Nanobody variants against a putative Se/S carrier protein

The target was a putative Se/S carrier protein-like domain-containing protein from the Terrabacteria group.

Target sequence: MREKRPALVITFPTTAAAMGCETLCIERGLPGRTIPVPGEVAAGCGLAWKALPSDEELLRGELAAAGIPTEGYTVIDMWEVVR

Starting nanobody sequence: QVQLVESGGGLVQAGGSLRLSCAASGFTVSTAPFAWYRQAPGKQRELVAAIAGDGIRAYADFVKGRFTISRGNAKNTVYLQMNSLSVEDTAVYYCATVLLDSSKAFVEYWGQGTQVTVSS

The predicted pose of the binder on its target:
Amino acid sequence: MREKRPALVITFPTTAAAMGCETLCIERGLPGRTIPVPGEVAAGCGLAWKALPSDEELLRGELAAAGIPTEGYTVIDMWEVVR
Amino acid sequence: QVQLVESGGGLVQAGGSLRLSCAASGFTVSTAPFAWYRQAPGKQRELVAAIAGDGIRAYADFVKGRFTISRGNAKNTVYLQMNSLSVEDTAVYYCATVLLDSSKAFVEYWGQGTQVTVSS
């Protein structure tokens, strides 16, 4: 069964920034994962970071502190498998 | 020391295939993100493909399903399989990653590039 649920999608101006975000989040145990940019979101590169909307403040702070440029923070509904 | 070395380029007829390799040393590729870029004469470097540490992939629109980025963990190598090549694919191809170094700074690492030449 699939339901649409709100997701935070972070977009980046470059692929290097997206790779940097992934490396940071894995290294520091931050929430989320890399996804292909959804069709609803305009982006400078084809990779985005998906997390929960409640993670936005944490991720903004961590990415800014690491000097990783971001393009946008957008909450969209995405299909997810639920039980 | 972290190093990336591309290989597998060369001359190929239009419609042909090549597999590029990006051999990594100084770190393990299994969870690192990677990208392939290309630069044709007189043009800016442009993204071709990227792979996240968990295997999620993205491709530039001009790839149109012809190329596949993949990871060979046993050989510590990232690949670009290129099929249905055309003259417009002629370029120097580079692999790149972003890692956290020992000083906690994010560092971009690039290979030297490998030439791909597609003849009509």

All structures and binding changes here were computed by a model that assessed each variant's interface, and none was measured.

The first variant carried F106W in the binder's CDR3, where phenylalanine had rested against target G20, T23, L24, A66 and I68. Its predicted affinity was far lower than that of the starting sequence. The model could not place it reliably on the target, perhaps because the larger indole ring did not fit.

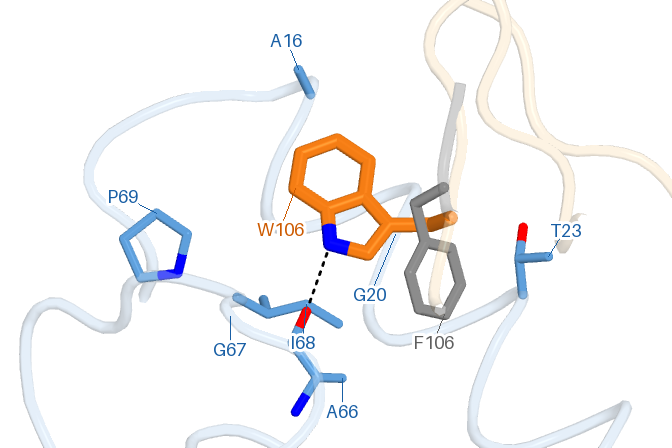
F106W is shown with the old side chain in gray, the new one in orange and target residues, including G20, T23 and I68, in blue. The close-ups each come from a single predicted structure, whose polar contacts are dashed; some don't hold up in repeat predictions, and the text doesn't count them.

The next variant paired P33W in CDR1 with A58Y in CDR2. The proline had contacted target M19, and the alanine target G46 and L47. The modelled interaction was greatly weakened. No convincing binding arrangement emerged, and either new aromatic ring could have crowded the interface.

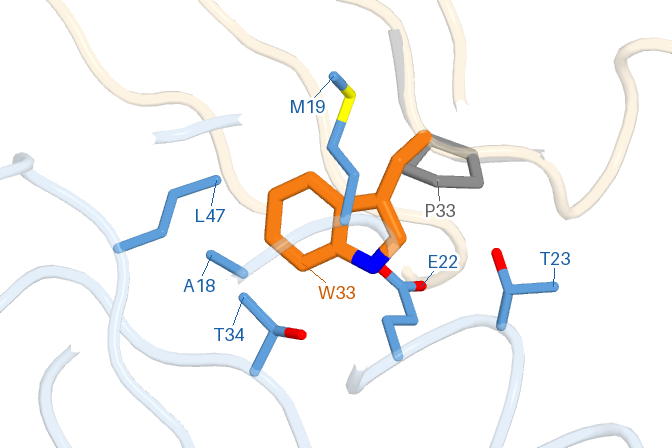
P33W is overlaid on the starting pose, near target M19, E22 and T34.

A52N replaced a CDR2 alanine that sat against target T34. The mutation was predicted to make the binder much less sticky toward the target. With no dependable pose, the new contacts were unknown, although asparagine may have needed more room than the site offered.

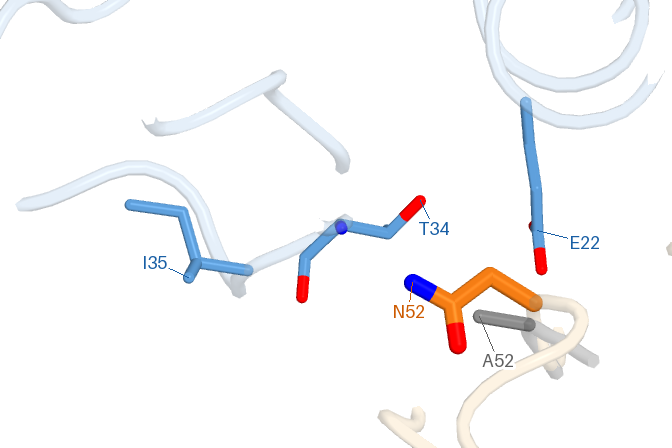
A52N is overlaid on the starting pose, beside target E22, T34 and I35.

L99I changed a CDR3 leucine that only grazed target T23. This variant was a weaker predicted binder than the starting sequence. The isoleucine made no consistent target contact, but losing such a faint touch did not readily explain the decline.

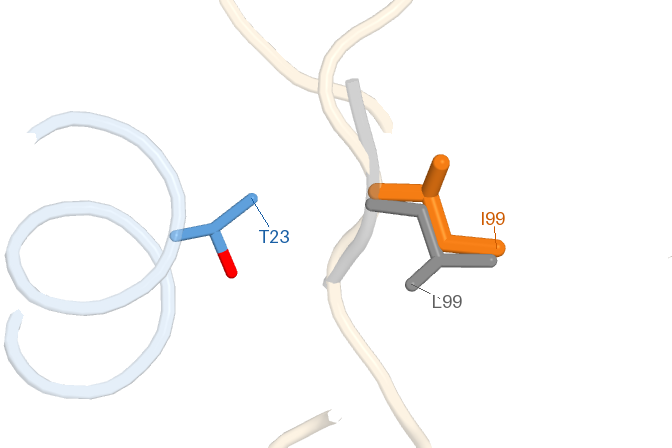
L99I is shown with target T23.

F106L put leucine in place of the CDR3 ring that touched target G20, T23, L24, A66 and I68. Predicted affinity was far higher, and this variant became the parent sequence, the one on which further mutations were made. Leucine kept the contacts with target G20, T23 and I68, while binder L100 gained one with target T23. Although leucine reached fewer residues than phenylalanine, its smaller size may have let the loop settle more comfortably against the target helix.

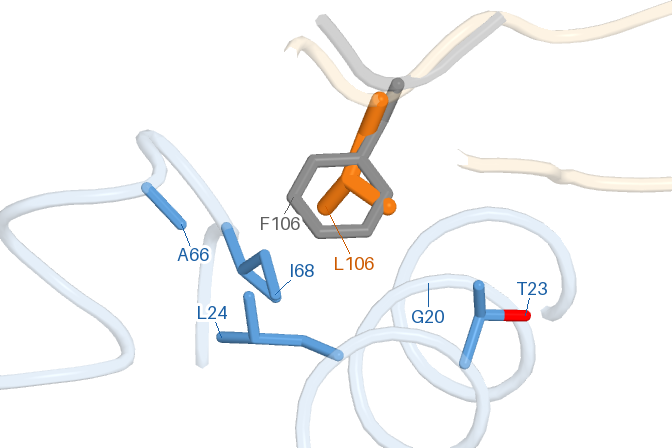
F106L is shown among target G20, T23, L24, A66 and I68.

I56T altered a CDR2 isoleucine lying against target I35 and P36. The computed interaction was preserved at about the same level, and the parent sequence was kept. Threonine touched the same two residues, suggesting that a smaller side chain, likewise branched at its beta carbon, could cover this stretch of strand.

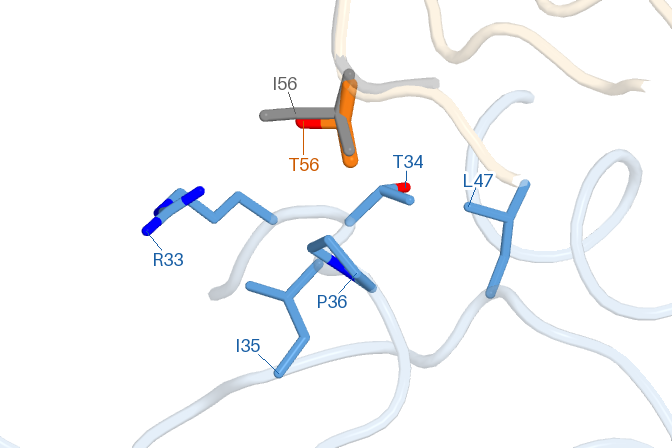
I56T is shown with target T34, I35 and P36.

A52G removed the CDR2 methyl group that met target T34. The binder was predicted to become less sticky, so alanine stayed. Glycine only brushed target E22, and binder D54 now lay close to that same negatively charged residue. Lost packing and charge repulsion could both have contributed.

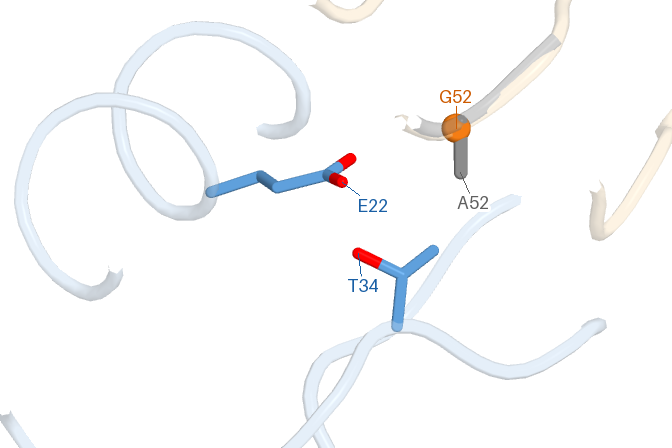
A52G is shown with target E22 and T34.

Another variant combined A58S, at the CDR2 contact with target G46 and L47, with L106W, at the CDR3 contact with target G20, T23 and I68. Set against the parent sequence, it was a far weaker binder in the model. Its position on the target was uncertain. Tryptophan at 106 was a plausible cause given its earlier result, but the effect of the serine could not be separated.

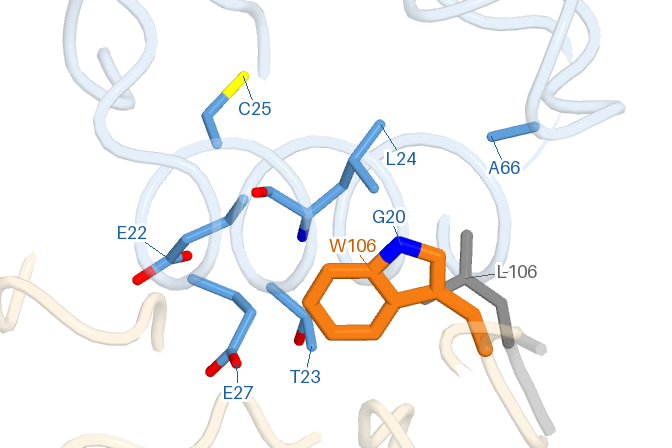
L106W is overlaid on the parent pose, near target G20, T23 and L24.

R57T in CDR2 came together with K104G in CDR3. The arginine had lightly touched target P36, and the lysine had formed a salt bridge with target E27. Predicted affinity was higher, and both mutations entered the parent sequence. T57 skimmed target L47, G104 made a backbone hydrogen bond to target R28, and binder L100 lost its contact with target T23. Glycine's flexibility may have allowed a loop shape worth more than the salt bridge, though neither mutation was tested alone.

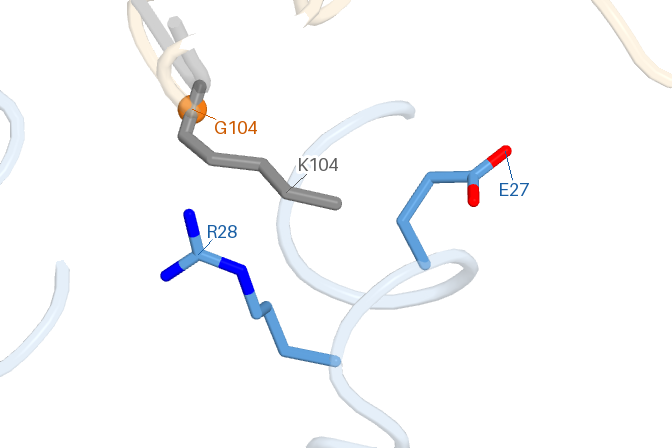
K104G is shown with target E27 and R28.

G53S added a side chain to a CDR2 glycine whose backbone was hydrogen bonded to target E22. The predicted interaction was essentially unchanged, and the parent sequence kept glycine. Serine retained the backbone bond and added another hydrogen bond to target E22. Binder D54 also came close to that glutamate, so repulsion may have offset the gain.

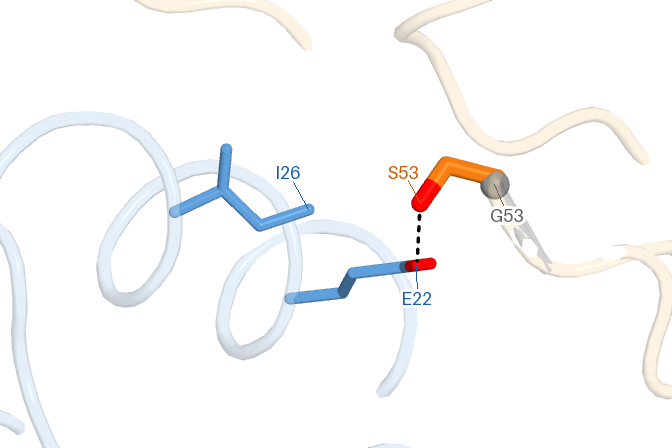
G53S is shown with target E22 and I26.

A35F replaced a CDR1 alanine in contact with target M19. In the model, it left the binder far less sticky toward the target. No reliable complex was obtained, plausibly because the ring claimed space that the target's methionine needed.

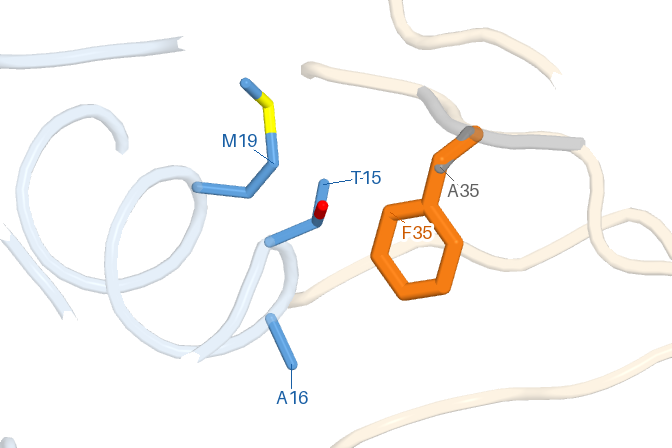
A35F is shown with target T15, A16 and M19.

I56Y introduced tyrosine where the CDR2 isoleucine met target I35 and P36. This variant was expected to be a much weaker binder than the parent sequence. Tyrosine touched target P36 and L47 but no longer I35. Since threonine had kept that contact and was tolerated, a compact fit along the strand seemed to matter more than hydrophobic bulk.

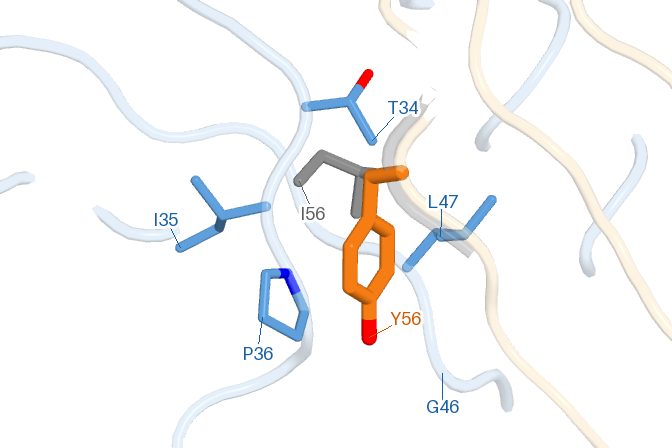
I56Y is shown with target I35, P36 and L47.

L100I and L106T changed two CDR3 leucines at once. In the parent sequence, L100 lay against target L24 and E27, and L106 against target G20, T23 and I68. Predicted affinity was lower, and neither mutation was kept. I100 contacted target T23 and L24, while T106 retained only target I68. The shorter, more polar threonine may have covered the helix poorly, but the change at 100 could also have been responsible.

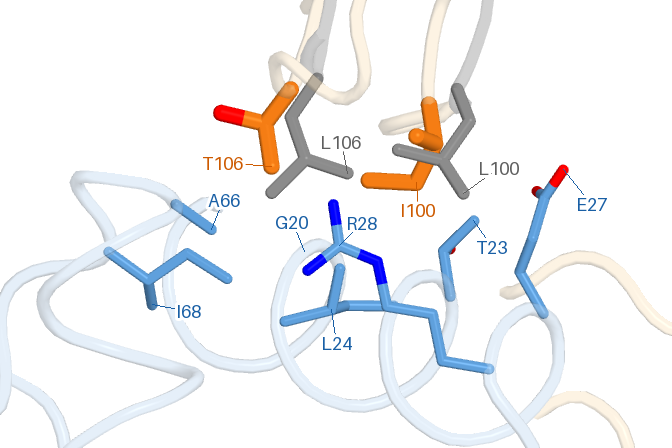
L100I and L106T are shown with target G20, T23, L24, E27 and I68.

L100Y alone replaced the CDR3 leucine touching target L24 and E27. The computed interaction was sharply weakened. Tyrosine leaned on target T23, the binder shifted position, and binder G104 lost its backbone hydrogen bond to target R28. Making room for the ring probably pushed the loop out of place.

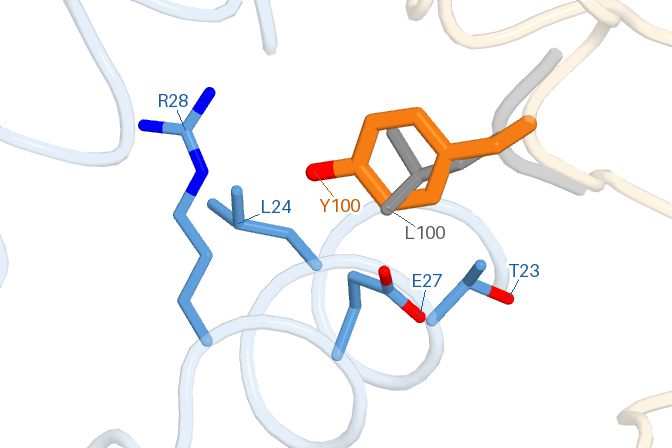
L100Y is shown with target T23, L24, E27 and R28.

D54N swapped a CDR2 aspartate, which made only glancing contact with target E22 and T34 in the parent sequence, for its neutral amide. The binder was predicted to be stickier, and the mutation joined the parent sequence. N54 formed a backbone hydrogen bond to target E22 and a hydrogen bond to the backbone of target T34, and binder I56 gained a contact with that threonine. Asparagine likely suited the site because its side chain could donate a hydrogen bond and brought no negative charge near the glutamate.

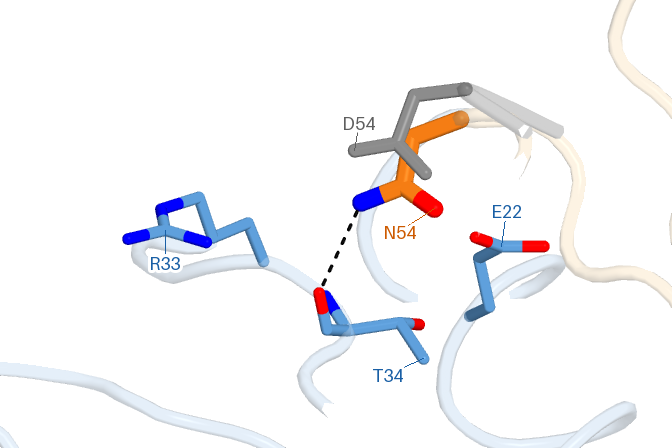
D54N is shown with target E22, R33 and T34.

G53L in CDR2 was combined with V98A in CDR3. The glycine had made a backbone hydrogen bond to target E22, while the valine had made one to target T23 and nestled against target A16, M19 and G20. The variant was a far weaker predicted binder than the parent sequence. Both backbone bonds survived, and L53 contacted target E22 and I26, but A98 packed only against target M19. Binder E108 gained a contact with target A16, whereas binder G104 lost its bond to target R28 and binder L106 lost target T23 and I68. A cavity at 98, added bulk at 53, or both may have unseated CDR3.

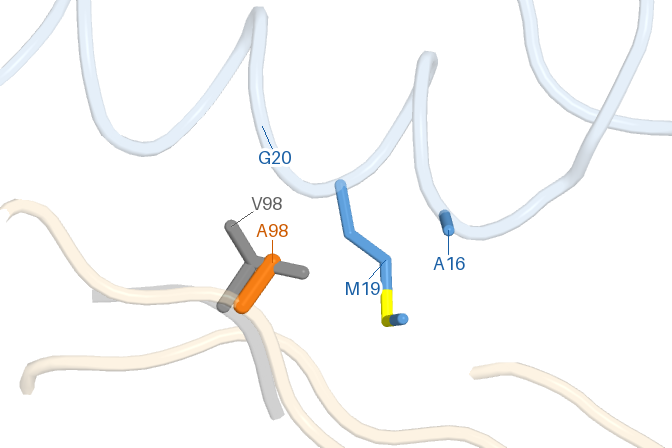
V98A is shown with target A16, M19 and G20.

P33W was then made by itself, replacing the CDR1 proline that rested on target M19. Predicted affinity was far lower than for the parent sequence. The model again found no trustworthy pose, so this mutation was disruptive even without A58Y. Crowding around the methionine or the loss of proline's backbone constraint could have been the reason.

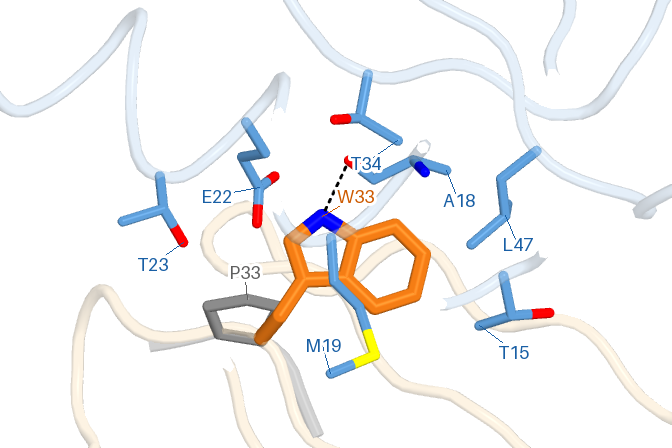
P33W is shown with target A18, M19, E22 and T23.

The best design in the series carried D54N, R57T, K104G and F106L. Its interface was modelled with confidence, and it was predicted to bind far better than the starting nanobody.

Final sequence: QVQLVESGGGLVQAGGSLRLSCAASGFTVSTAPFAWYRQAPGKQRELVAAIAGNGITAYADFVKGRFTISRGNAKNTVYLQMNSLSVEDTAVYYCATVLLDSSGALVEYWGQGTQVTVSS

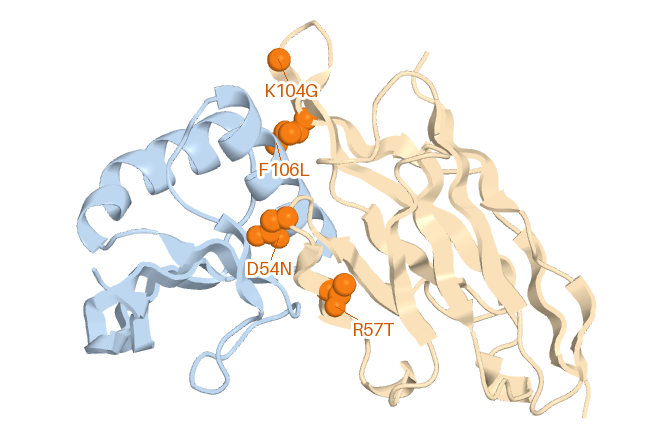
The final complex is shown with the target in pale blue, the binder in pale orange and the side chains that differ from the start as orange spheres.

Along the target's helical face, the predictions favored compact, nonpolar binder side chains. Binder P33, A35 and V98 surrounded target M19, and framework L47 met target T15. Leucine was the best residue tried at binder position 106, against target G20, T23 and I68, and F106L gave the only large predicted gain. Leucine was also preferred at binder position 100, beside target E27. Binder G104 supplied a backbone bond to target R28, although it was assessed only together with T57.

In CDR2, the predictions favored alanine at 52 against target T34, glycine or serine at 53, and neutral asparagine at 54 near target E22. Isoleucine or threonine suited position 56, over target I35 and P36. Binder A58 lay against target G46 and L47, but was never varied alone. The predictions argued against placing a negative charge beside target E22, against shrinking or enlarging binder A52, and most consistently against large aromatic side chains at binder positions 33, 35, 56, 100 and 106.